Tuning a nanobody against an actinomycete cupin

The target is a cupin domain-containing protein from Actinomycetes: MRIVRSTETRRTATPAAVMTTLASPTLGDAPFPLWRVEAAPGTAGPLHRVDAPQIWTLTAGTVTVEEGAVEGDTVEGGAAETGGEATELAAGDTLVIPAGQDRRFTPGPAGFTAIVAGPAGMRAAVPAAPDQLVDLAWAA

The starting nanobody is: QVQLVESGGGLVRTGGSLRLSCAASGSGVIILSAKWYRQAPGLQREWIATIYLEGGIEYASSVEGRFTGSRENEETVYLYLNNLEPEDTAVYYCEVEIFLGTRYYWGQGTQVTVSS

A model of the two together, with the target as the first chain:
């Protein structure tokens, strides 16, 4: 067995959130990554997708998750829509996100903390450039 | 590593036009937003436009109608400066946010000089 001590974890910050790698292929020889996300209040992340499924379990705070709009939702004449459905999650809730599902996370008033897992080698994209895949550095 | 370069400045007469470019290079670079600023000598930096990945563009009132932003692709945005006046003389900067990037990026700026 391998132990990754809390002092050995790897921290990666973006403007939207701090990701702490708890285990990964390069940290503890794990077959897939596990990381913690910590986000401050009020700042929505970008709309994006990942080419693999992910499991998100909230451990603190709240977050609103918006599913991406179906193409055509921006047509004139309808009510203004900012995306697909929006759902609030609280500590203890678990979200399973399919591969390719667009999503945006908006932290609640206290921010949020979550633990995330998914397959090794997952990559992300934005809907505007779906074929430009970006590696998740914290998952490597 | 991400590098950001502003370009397209130069000397132009009153009423002239220029196209400024803000280009990010690096592996997997996607600009989420690009903010254009300008700074004339002795003055505070002035925000002039923001170009978002999702197609939205915001302009400061001082330039609206004369300047037009656009996105060439995920790595490059433009700012078209039309009907230039001597008061538009400044160094123009682009600040970008990169998808999954670890900071905001700036370039060295590009000089725009408008003569009468």
């Amino acid at each position: 067995m391998r132990i990754v001590r809390s002092t050995e974890t790897r921290r990666t910050a973006t403007p939207a959130a701090v990701m702490t790698t708890l285990a990964s292929p390069t940290l503890g020889d794990a077959p897939f990554p596990l990381w913690r996300v910590e986000a401050a209040p009020g700042t929505a992340g970008p709309l994006h997708r990942v080419d693999a499924p992910q499991i998100w379990t909230l451990t603190a705070g709240t977050v609103t998750v918006e599913e991406g709009a179906v193409e055509g939702d921006t047509v004139e004449g309808g009510a203004a829509e900012t995306g697909g459905e929006a759902t609030e999650l609280a500590a203890g809730d678990t979200l399973v996100i399919p591969a390719g599902q667009d999503r945006r996370f908006t932290p609640g008033p206290a921010g949020f903390t979550a633990i995330v897992a998914g397959p090794a080698g997952m990559r992300a994209a934005v809907p505007a450039a779906p074929d430009q895949l970006v590696d998740l550095a914290w998952a490597a | 590593q991400v590098q950001l370069v502003e370009s397209g400045g130069g000397l132009v007469r009153t009423g002239g036009s220029l196209r400024l470019s803000c280009a990010a290079s690096g592996s997997g670079v996607i600009i989420l937003s690009a903010k254009w600023y300008r700074q004339a000598p002795g003055l505070q930096r002035e925000w002039i436009a923001t170009i978002y990945l999702e197609g939205g563009i915001e302009y400061a009132s001082s330039v609206e109608g004369r300047f037009t932003g656009s996105r060439e692709n995920e790595e490059t945005v433009y700012l078209y400066l039309n009907n230039l006046e001597p008061e538009d003389t400044a160094v123009y900067y682009c600040e970008v946010e990169i998808f999954l990037g670890t900071r905001y990026y700036w370039g060295q700026g590009t000089q725009v000089t408008v003569s009468s």

Numbering runs sequentially along each chain. The target site is mostly loops, around P15, P46 to H48 and A124 to L136, with R104 on a strand and W138 in a helix. All structures and outcomes here are model predictions, not experimental results. Each mutant is built on the incumbent, the best design so far, and substitutions always refer to the binder.

The first mutant is G101→A + Y104→R in CDR3. G101 grazes target A13, T14 and P15, and Y104 rests on P15. The prediction suggests far poorer binding. No credible pose emerges, so neither substitution can be singled out.

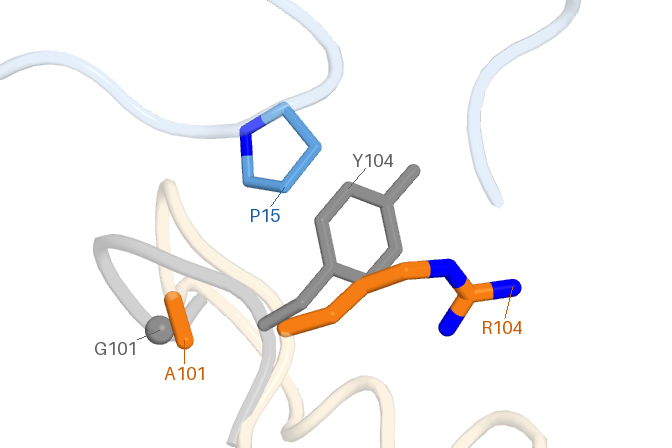
G101→A + Y104→R overlaid on the incumbent's pose near P15, with old side chains gray, new ones orange and target residues blue. Only one of the repeated predictions is pictured each time, with dashes for its possible hydrogen bonds; the text counts only contacts that most of the models share.

Next is L53→F + E54→M + F99→V. In CDR2, L53 contacts target V126 and A128, and E54 forms a salt bridge with target R104. CDR3's F99 lies against target P46, H48, A124 to V126 and V134. These substitutions render the binder much less potent in the model, with no reliable pose. Removing the charge and shrinking the central ring are both plausible causes.

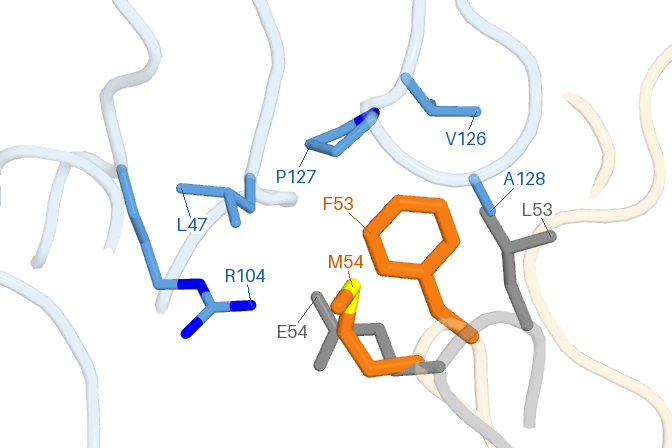
E54→M and L53→F overlaid on the incumbent's pose near target R104, V126 and A128.

G28→S + L100→I + Y104→L alters a CDR1 glycine that skims target V134, a CDR3 leucine nestled against V134 and W138, and the tyrosine on P15. Set against the incumbent, its predicted binding is far inferior. The pose is uncertain, though isoleucine's branch near the backbone might fit less well than leucine.

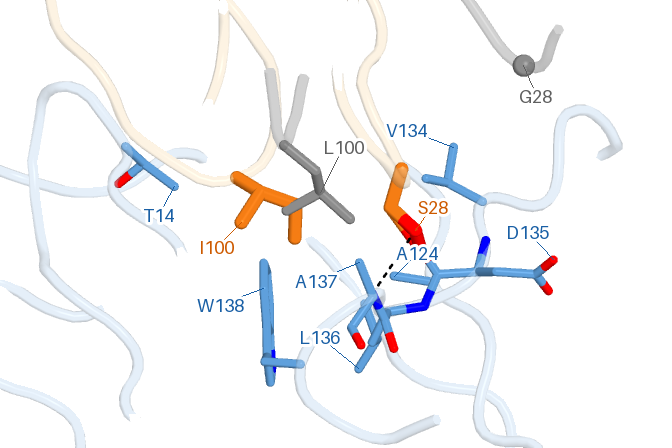
L100→I and G28→S near target V134, L136 and W138.

Carrying G28→P + L32→F + L53→Y, at positions that meet target V134, P46 and V126/A128 respectively, the binder forms a much weaker predicted interaction. It has no dependable pose. Proline could distort CDR1, or the two rings could crowd the interface.

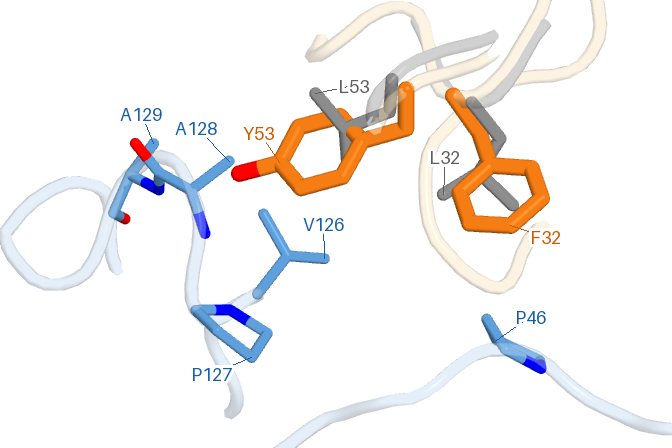
L53→Y and L32→F overlaid on the incumbent's pose near target P46, V126 and A128.

G28→N + R103→G replaces the glycine near target V134 and a CDR3 arginine with no steady partner. Modelling suggests better binding, and this becomes the incumbent. N28 hydrogen-bonds to the backbone of target L133, while G103 brushes A13 and P15. An amide suits exposed backbone, but shedding the bulky arginine may help too.

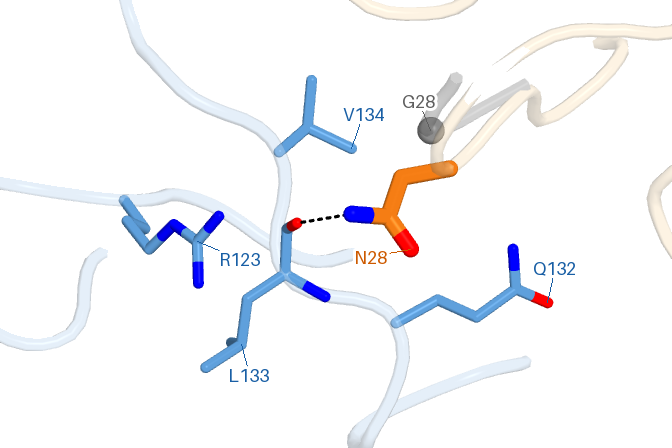
G28→N beside target Q132, L133 and V134.

L53→I + T102→P changes the leucine on target V126 and A128 and a CDR3 threonine grazing T12 and A13. The pair renders the binder more potent in the prediction and is carried forward. I53 retains only A128, P102 skims A13 and P15, and N28 gains a hydrogen bond to target Q132. Proline may steady CDR3, although its effect is not isolated.

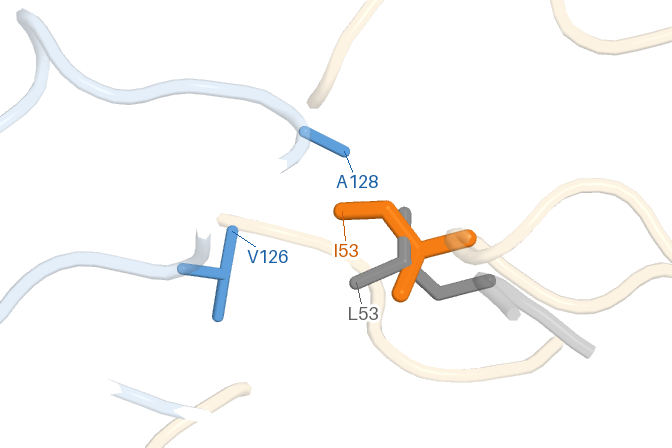
L53→I beside target V126 and A128.

In L32→Y + G101→T, the outgoing CDR1 leucine sits on target P46 and the glycine grazes A13 to P15. Compared with the incumbent, computed binding is far inferior. Y32 keeps P46, adds V126 and hydrogen-bonds to the backbone of target L47, while T101 has no steady contact. Perhaps threonine disturbs the CDR3 turn in this setting.

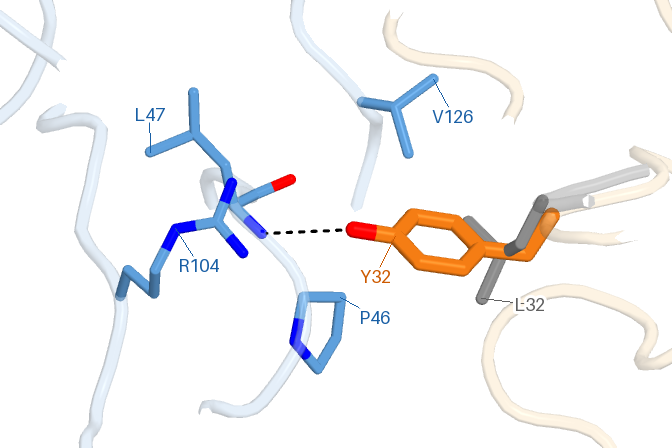
L32→Y among target P46, L47, R104 and V126.

V29→N + F99→E replaces a CDR1 valine whose backbone bonds to target Q132, plus the phenylalanine between P46, H48 and V126. The modelled interaction is much weaker, with no convincing pose. Burying a carboxylate on this largely nonpolar patch would be costly, though N29 may contribute.

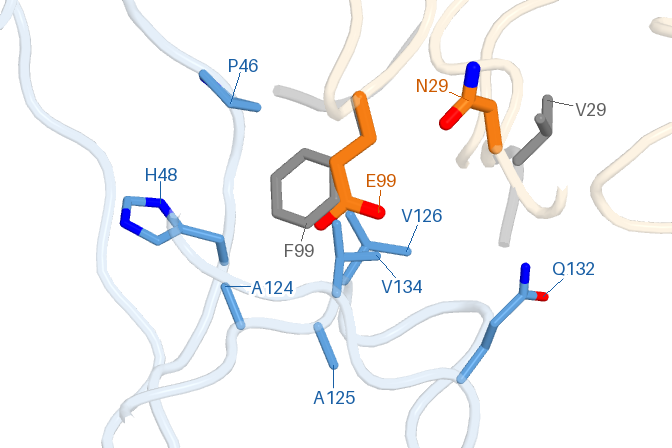
F99→E and V29→N overlaid on the incumbent's pose near target P46, H48, V126 and Q132.

G56→D + E58→D + G101→T changes two CDR2 residues without steady target contacts and the glycine beside target A13 to P15. The calculation suggests far poorer binding. Neither aspartate finds a partner, and T101 only brushes T14 and P15. Contacts explain little here, but both replaced glycines may matter for loop shape.

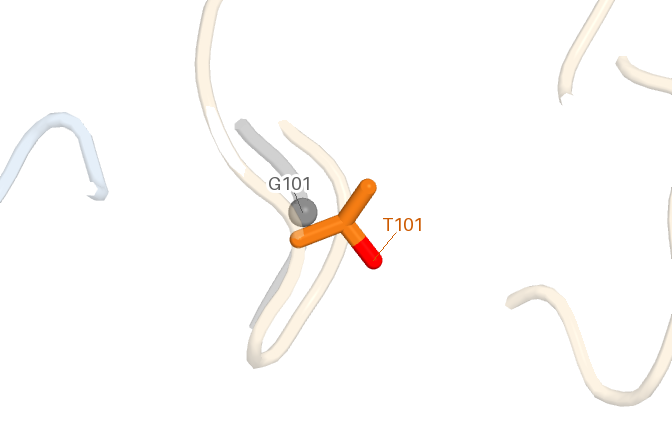
G101→T, with no target residue close enough to be drawn.

L32→Y + E58→D revisits the leucine on target P46 and the unengaged glutamate. It renders the binder less potent in the model, by a smaller margin than L32→Y + G101→T. Y32 contacts target P46 and V126 and hydrogen-bonds to R104 and the L47 backbone, while D58 stays unengaged. Extra contacts do not explain the decline, and they clearly guarantee nothing.

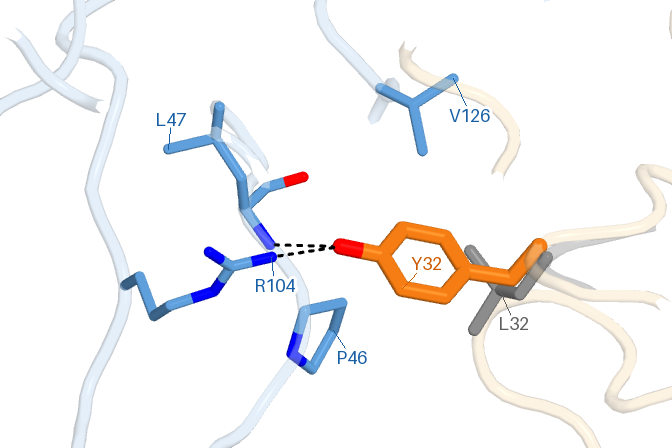
L32→Y near target P46, L47, R104 and V126.

E54→Y + L100→W puts large rings in place of the salt bridge to target R104 and the leucine on V134 and W138. Against the incumbent, predicted binding is far inferior, and no trustworthy pose appears. Lost charge pairing and excess bulk are both candidates.

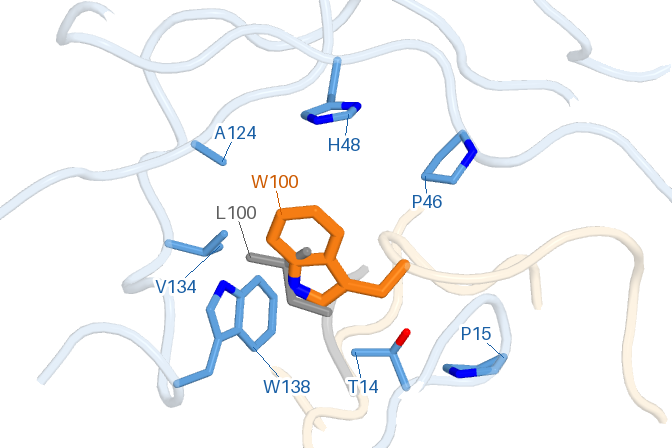
L100→W near target H48, V134 and W138.

L32→Y + G101→T + Y104→N changes the leucine on target P46, the glycine beside A13 to P15 and the tyrosine on P15. Carrying all three, the binder forms a stronger predicted interaction and becomes the incumbent. The pose shifts: Y32 now lies on target P15, A16 and P46, T101 grazes A13 to P15, and N104 has no steady contact. N28 trades its hydrogen bond to target Q132 for packing against Q132 and L133, I30 moves from Q132 to V134, and I53 leaves A128.

Only Y104→N separates this mutant from the much poorer L32→Y + G101→T, so it makes the difference in this background. My inference is that removing one tyrosine from target P15 lets the other settle between two prolines, which are good partners for an aromatic face.

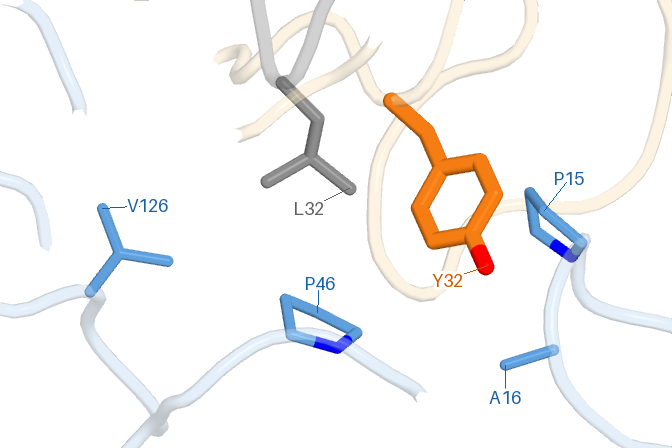
L32→Y beside target P15, A16 and P46.

I53→L + L100→F changes the isoleucine, now on target P46, and the leucine on V134 and W138. Modelling suggests poorer binding. L53 only skims P46 and V126, while F100 reaches H48, A124, L136 and W138 but gives up V134. The binder's F99 picks up V134 and Y32 loses A16, so the larger ring may be nudging its neighbours out of place.

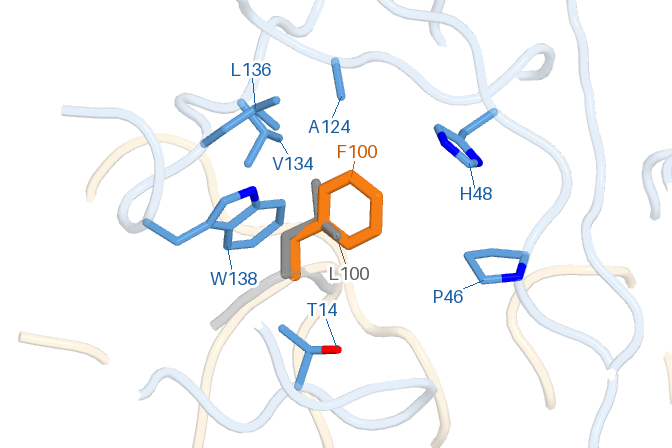
L100→F among target H48, A124, L136 and W138.

L100→H + T101→L replaces that same leucine and the threonine grazing target A13 to P15. It renders the binder much less potent in the prediction. H100 contacts target L136 and W138, and L101 remains peripheral. Again F99 takes V134 and Y32 loses A16, suggesting a similar displacement, now with a more polar ring on a greasy surface.

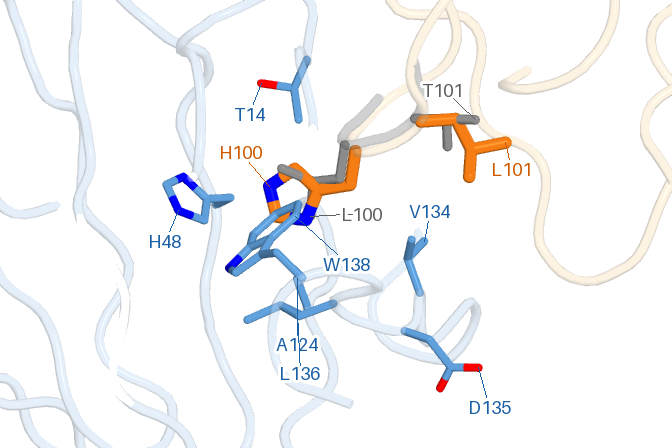
L100→H and T101→L near target T14, L136 and W138.

Y32→S + E54→D + L100→Y alters the tyrosine on target P15, A16 and P46, the leucine on V134 and W138, and the glutamate, which now touches P46 and A80 and bonds to R104 and the L47 backbone. Set against the incumbent, its computed binding is far inferior. S32 merely brushes target P15, and D54 hardly reaches R104. Y100 hydrogen-bonds to H48 and contacts A124, L136 and W138, while V134 gains F99 but loses I30. The new contacts probably cannot repay two shortened anchors.

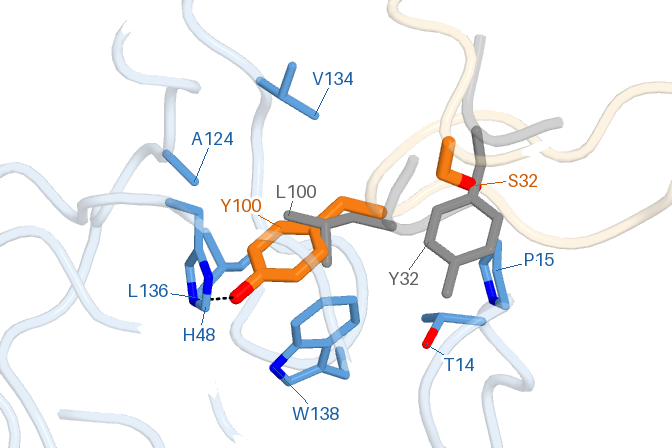
L100→Y and Y32→S near target P15, H48 and W138.

The best design overall carries G28→N + L32→Y + L53→I + G101→T + T102→P + R103→G + Y104→N. It is predicted to bind far better than the start, with a confidently modelled interface: QVQLVESGGGLVRTGGSLRLSCAASGSNVIIYSAKWYRQAPGLQREWIATIYIEGGIEYASSVEGRFTGSRENEETVYLYLNNLEPEDTAVYYCEVEIFLTPGNYWGQGTQVTVSS

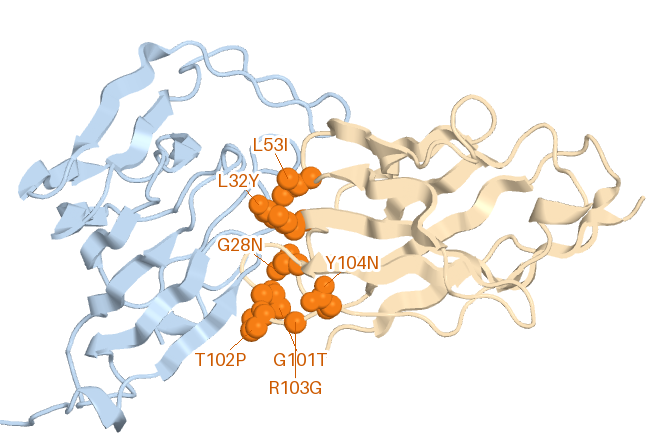
The whole final complex, with the target pale blue, the binder pale orange and side chains that differ from the start as orange spheres.

The predictions favor a nonpolar core: an aromatic F99 against target P46, H48 and V126, a leucine at 100 against V134 and W138, and aliphatic I30 on V126 and V134 and I53 on P46. Around it, they favor a glutamate at 54, long enough to reach target R104, an amide at 28 for the L133 backbone, and V29's backbone bond to Q132. Tyrosine at 32 suits target P15 and P46, but comes out ahead only alongside T101 and N104. At the rim, binder P102, E97 and E74 rest on target T12, P15 and A129 respectively.

The predictions disfavor rings at 100 or 53, a small or charged residue at 99, losing the glutamate at 54, and keeping tyrosines at both 32 and 104. Most of that evidence comes from combined substitutions, so treat each individual preference as provisional.